Interviewer: The target is an MYM-type domain-containing protein from Acidobacteriota: MDAGPSNLANPFYRCAGPNCGVQKGSTDRWWLMWTSFGEYNRPLLYLCAWDEEIAQKEGTLHLCGERCAQRLQSQFMGNVRESQFKRTGA

The starting design is a 68-residue minibinder: SFEKAKRKILRLIMRAKRKSFKKKYYVVVVYARNDDNGEDEYYFYLVPIASALNGNLKPIKKIKIKLK

The predicted pose of the binder on its target:
């Protein structure tokens, strides 16, 4: 057991929203978000209601409410657009 | 406009979220952007969680949003 054991029986979730970071309570209704790539390397955004098994998957973002979900969804669309611009800059 | 498309997608997500929470189904928003000729298209999909986790995007609701 190396370095800083955590409370694995009761995981702590913090909101990944910009300038948020609030901690999730056991009865809070939160959002889950993750990204991936589909056919033709298309960027995909997934958003769903809280599910504990999905919340523990690597790469899943935890969001406390719709405002934070909106901010990350906006960032996702902006990043995709900027990436396309940078690739086609010639 | 791009900003209007972002708001429209978010509104669709919010309306679908309530139904997903009650039935314990997932709301999965999948969108792609086509920028080959300056036309951006975004897709909103409502997909069961089992399908989404297996990479099988068979939506029960699909909406295409064009940016012009």
């Amino acid at each position: 057991m190396d370095a800083g054991p955590s409370n694995l029986a009761n995981p702590f979730y913090r909101c990944a929203g910009p300038n948020c970071g609030v901690q999730k309570g056991s009865t809070d209704r939160w959002w889950l978000m993750w990204t991936s790539f589909g056919e033709y390397n298309r960027p995909l955004l997934y958003l769903c209601a809280w599910d504990e098994e999905i919340a523990q998957k690597e790469g899943t973002l935890h969001l406390c409410g719709e405002r934070c979900a909106q901010r990350l969804q906006s960032q996702f669309m902006g990043n995709v657009r900027e990436s396309q611009f940078k690739r086609t800059g010639a | 406009s791009f900003e209007k498309a972002k708001r429209k997608i978010l509104r669709l997500i919010m309306r679908a979220k309530r139904k997903s929470f009650k039935k314990k189904y997932y709301v999965v928003v999948v969108y792609a952007r086509n920028d080959d000729n300056g036309e951006d298209e975004y897709y909103f999909y409502l997909v069961p969680i089992a399908s989404a986790l297996n990479g099988n995007l068979k939506p029960i609701k699909k909406i295409k949003i064009k940016l012009k």

Where do they meet?

Designer: The binder's first helix lies against target W31 and a helical stretch from E66 to R81. Its first strand runs beside target strand residues R42 to C48. All structures and effects on binding here are computed, not measured, and each outcome reflects how a prediction rates the interface.

Interviewer: What does F2Y do in the binder's first helix?

Designer: F2 rests against target M77, G78 and R81. The mutant is inferior to the start by the score. It has no reliable pose, but the added hydroxyl may be awkward to bury.

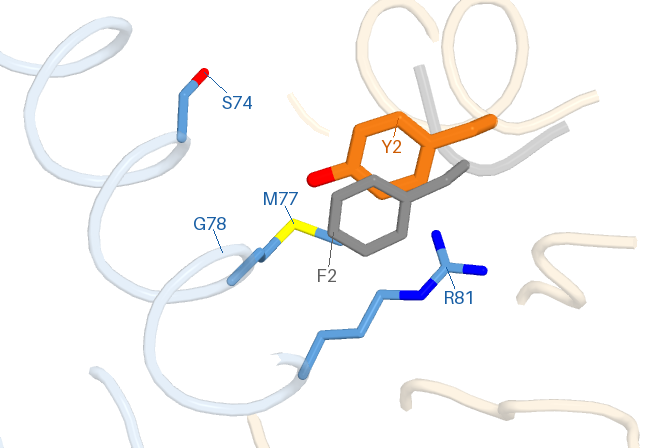
F2Y is overlaid on the earlier pose, with the old side chain gray, the new one orange, and target S74, M77, G78 and R81 blue. The close-ups each come from a single predicted structure, whose polar contacts are dashed; some don't hold up in repeat predictions, and the text doesn't count them.

Interviewer: And R33G, in the first strand?

Designer: R33 touches target Q84. Glycine is predicted to weaken binding. The binder's placement becomes uncertain, perhaps because glycine removes that contact and loosens the strand.

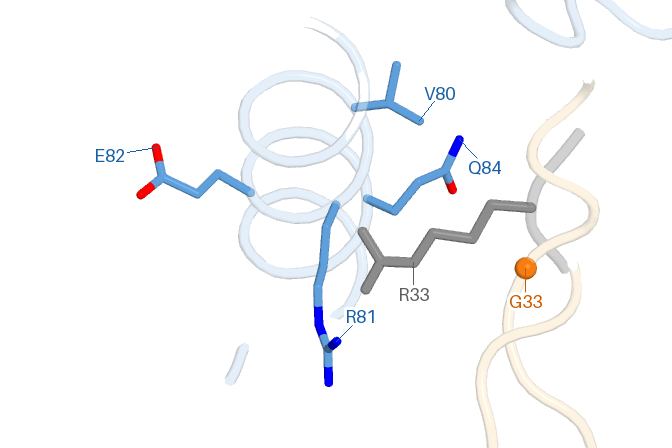
R33G is shown with target V80, R81, E82 and Q84.

Interviewer: What about I9V+Y42E?

Designer: Binder I9, in the first helix, and Y42, in the second strand, both contact target M77. The pair is predicted to diminish binding, so the start stays. No dependable pose emerges. Either reduced packing or a charge beside methionine could be responsible.

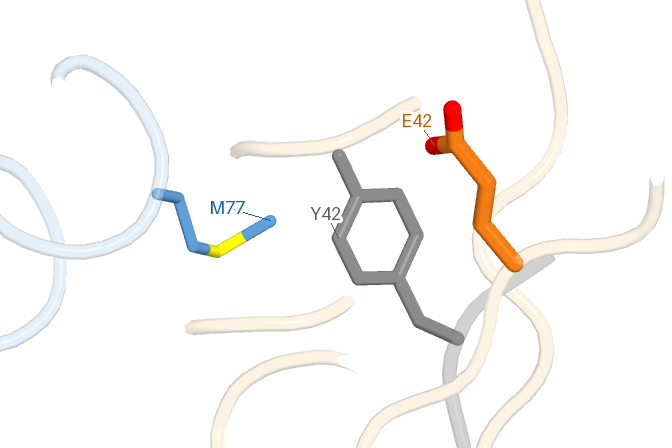
Y42E is overlaid on the earlier pose beside target M77.

Interviewer: How does A32V fare?

Designer: A32, in the first strand, meets target R42. The mutant is about level by the score and is not kept. Valine finds no consistent partner, while binder I9 gains target Q73 without evident benefit.

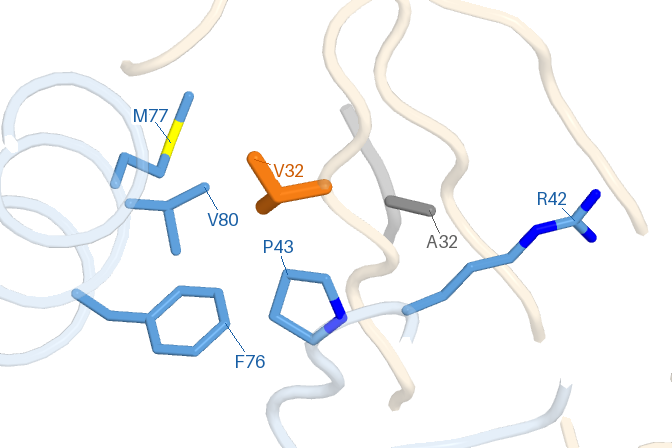
A32V is shown with target R42, P43, F76, M77 and V80.

Interviewer: And L10F, in the first helix?

Designer: L10 lies against target Q70. Phenylalanine is predicted to strengthen binding, making this the best design so far. The ring reaches target E66, A69, Q70 and Q73, probably covering the helix surface more fully.

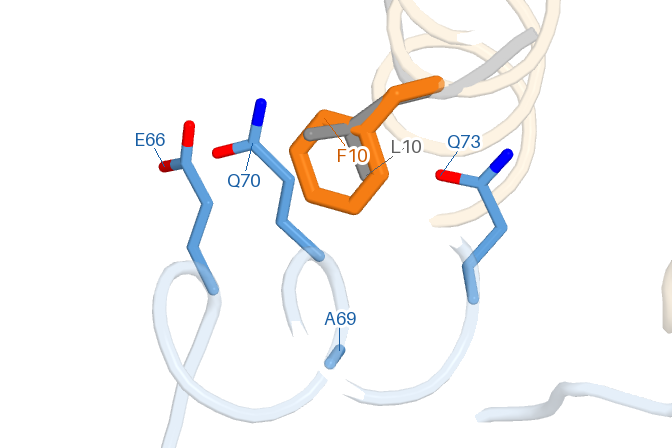
L10F is shown with target E66, A69, Q70 and Q73.

Interviewer: With F10 in place, what does I9K do?

Designer: I9 sits against target M77. The mutant is far inferior by the score. No pose is trustworthy, though burying a charge beside methionine is a likely cost.

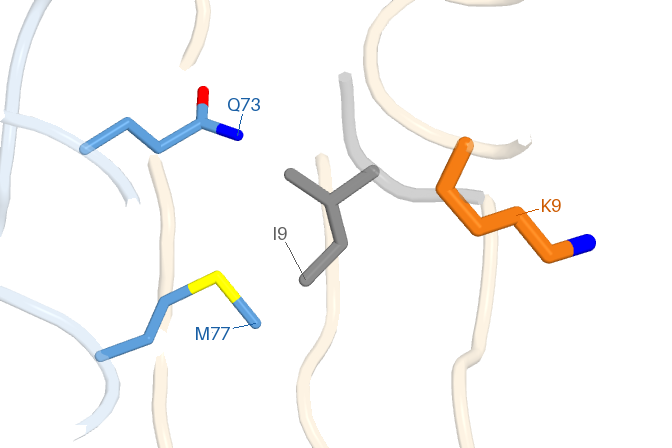
I9K is shown with target Q73 and M77.

Interviewer: What about Y42K?

Designer: Y42 also leans on target M77. Lysine is predicted to weaken binding greatly. The binder cannot be placed reliably; presumably a flexible, charged chain replaces the ring's packing poorly.

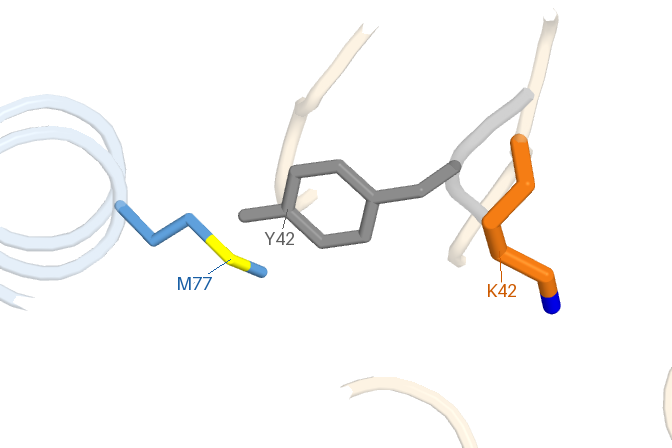
Y42K is shown beside target M77.

Interviewer: And Y26H, in the first strand?

Designer: In the best design so far, Y26 contacts target Y46 and C48. Histidine is predicted to boost binding and is kept. It only grazes target L47 and C48, and binder F21 loses target R29, so the contacts don't explain the gain.

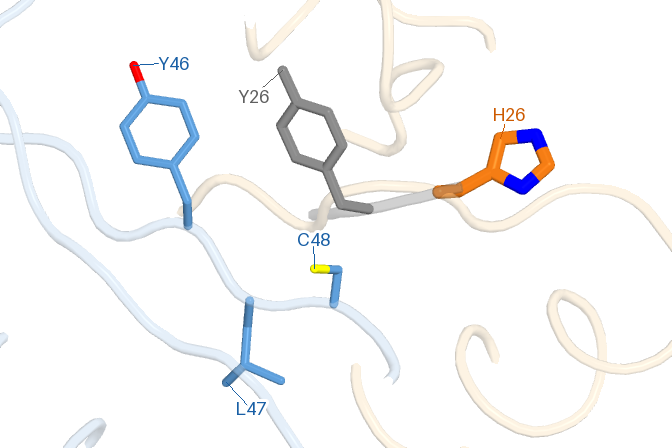
Y26H is shown with target Y46, L47 and C48.

Interviewer: How does F10H compare?

Designer: F10 spans target E66, A69, Q70 and Q73. The mutant is inferior by the score, so phenylalanine stays. Histidine retains only Q70, suggesting that a smaller, more polar ring covers this surface less well.

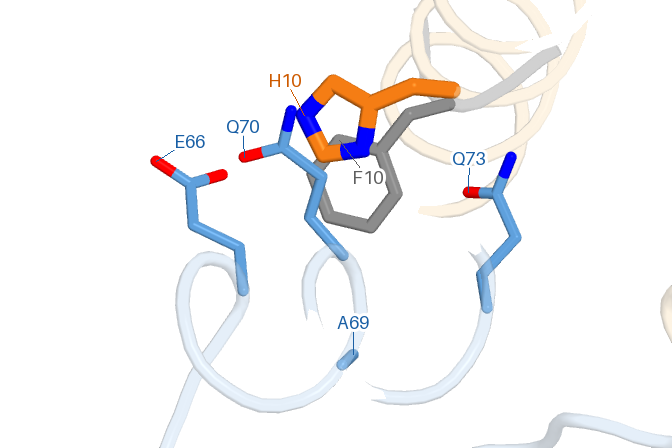
F10H is shown with target E66, A69, Q70 and Q73.

Interviewer: What does S20V do?

Designer: S20, in the first helix, has no consistent target partner. Valine is predicted to strengthen binding and carries forward. It meets target W31, C48 and A49, plausibly filling a nonpolar gap. Binder K17 gains a salt bridge to target E66 and binder F21 reaches target R29 and W30, although binder F10 loses target A69.

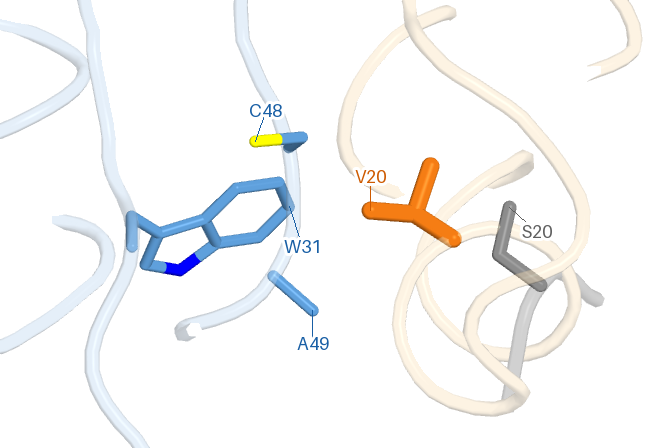
S20V is shown with target W31, C48 and A49.

Interviewer: And Y42F?

Designer: The tyrosine still contacts target M77. This mutant is superior by the score and becomes the best design so far. Phenylalanine keeps M77 and adds target V80. Dropping the hydroxyl probably suits these nonpolar neighbors.

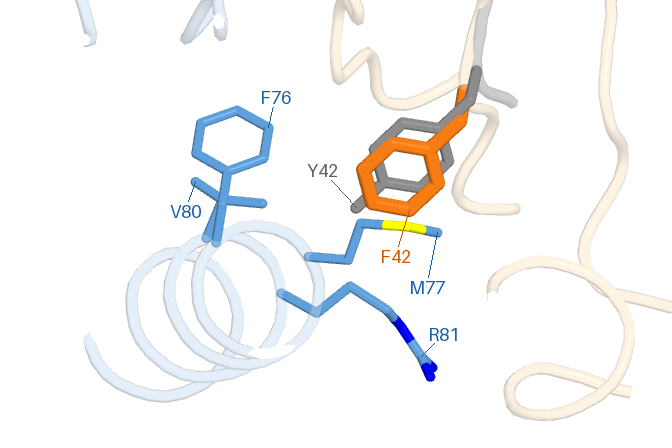
Y42F is shown with target F76, M77, V80 and R81.

Interviewer: What about F42D?

Designer: F42 covers target M77 and V80. Aspartate is predicted to diminish binding sharply. There is no credible pose, but as with lysine, charge seems ill suited to this patch.

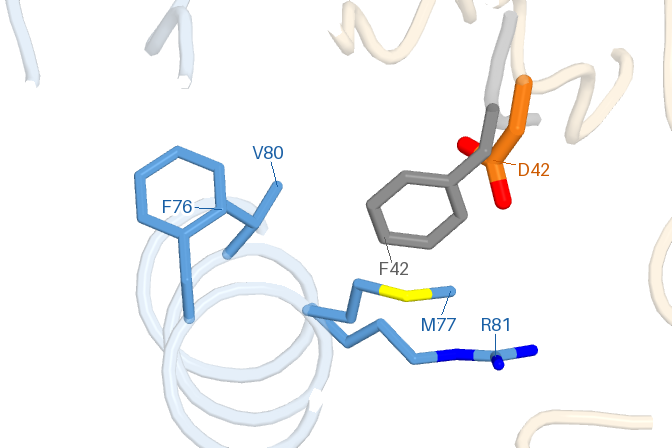
F42D is shown with target F76, M77, V80 and R81.

Interviewer: How does K17I fare in the first helix?

Designer: K17 lies on target W31 and forms the salt bridge to E66. The mutant is far inferior by the score, so lysine stays. Isoleucine touches target W31, L47, C48 and A49, and binder F10 and A52 gain contacts. However, the salt bridge disappears, binder I13 loses target W31 and Q73, and binder F21 loses target W30. Those losses may outweigh the new packing.

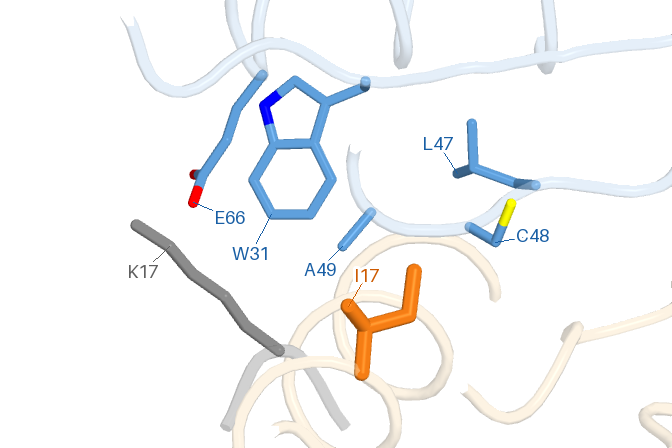
K17I is shown with target W31, L47, C48, A49 and E66.

Interviewer: And F21Y+V27R?

Designer: F21, in the first helix, contacts target R29, W30, W31 and A49. V27, in the first strand, touches target L47, and their backbones share a hydrogen bond. The pair is predicted to weaken binding greatly and is dropped. The pose shifts: Y21 has no lasting contact, R27 merely brushes target L47 and C48, and binder V20 loses target C48 and A49. Disturbed strand pairing may contribute, but neither substitution can be blamed alone.

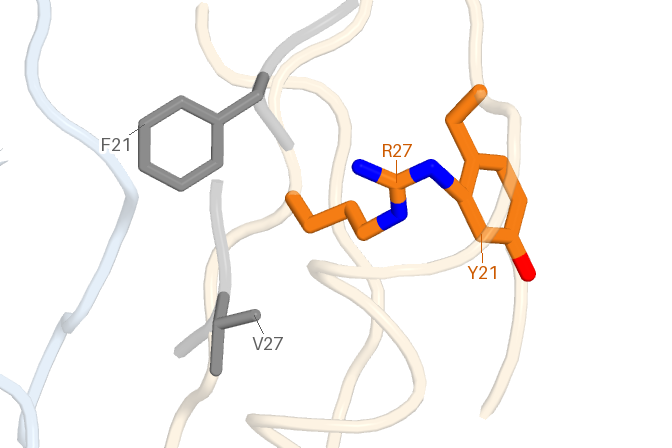
F21Y+V27R is shown with the old binder overlaid on the new pose.

Interviewer: What does L67F do?

Designer: L67, in a loop at the binder's end, touches target R81. Predicted binding is essentially unchanged, so leucine stays. Phenylalanine meets the same residue, apparently gaining nothing from its bulk.

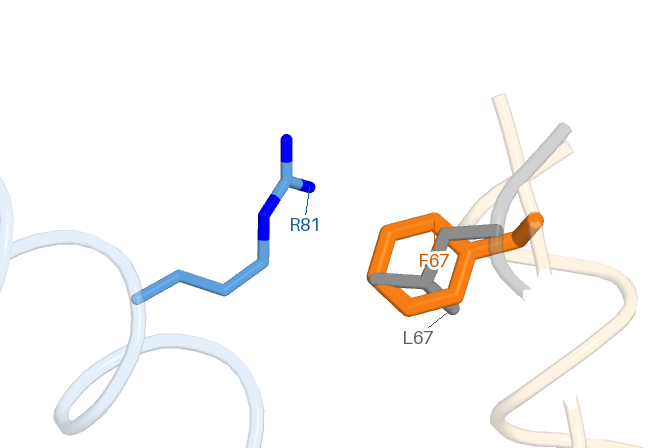
L67F is shown beside target R81.

Interviewer: And H26V+L67M?

Designer: H26 now contacts target W34 and C48, while L67 meets target R81. The pair is predicted to boost binding and is kept. V26 lies against target Y46, L47 and C48, while M67 only skims R81. Binder V29, I49 and L57 gain target L45, C48 and Y46 respectively, though binder V27 loses its packing against target L47. Valine's preference for strands may help, but neither substitution is isolated.

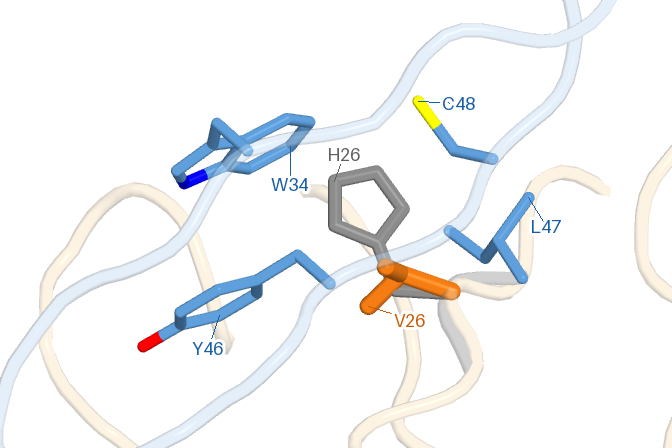
H26V is shown with target W34, Y46, L47 and C48.

Interviewer: Which design is best overall?

Designer: The one carrying L10F+S20V+Y26V+Y42F+L67M. It is far superior to the start by the score, and its interface is confidently predicted. Its sequence is: SFEKAKRKIFRLIMRAKRKVFKKKYVVVVVYARNDDNGEDEFYFYLVPIASALNGNLKPIKKIKIKMK

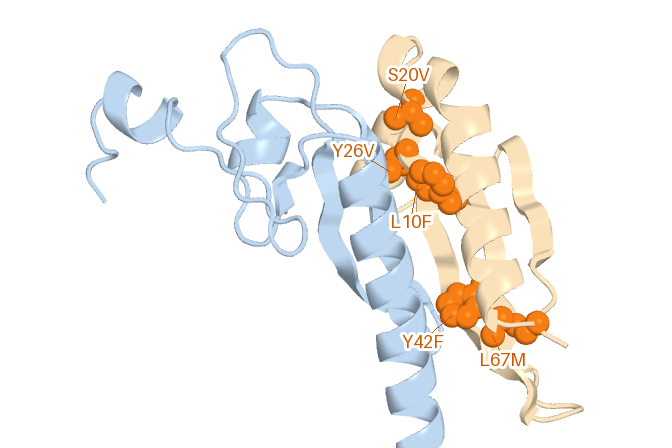
The final complex shows the target in pale blue, the binder in pale orange, and side chains that differ from the start as orange spheres.

Interviewer: What does this target want from a binder?

Designer: The predictions favor nonpolar side chains around target M77, supplied by binder F2, I9 and F42, with another phenylalanine at binder position 10 over target E66 and Q70. Around target W31 and A49, they favor packing from binder I13, M14, V20 and F21, with K17 positioned to pair with target E66.

Along the strand, the modelled backbones of binder V27, V29 and Y31 hydrogen-bond to target L47, L45 and P43. Next to them, binder position 26 appears to prefer something smaller than tyrosine.

In the binder, the predictions argue against charge at 9 or 42, a ring hydroxyl at 2 or 42, histidine at 10, isoleucine at 17, glycine at 33, and the combination F21Y+V27R.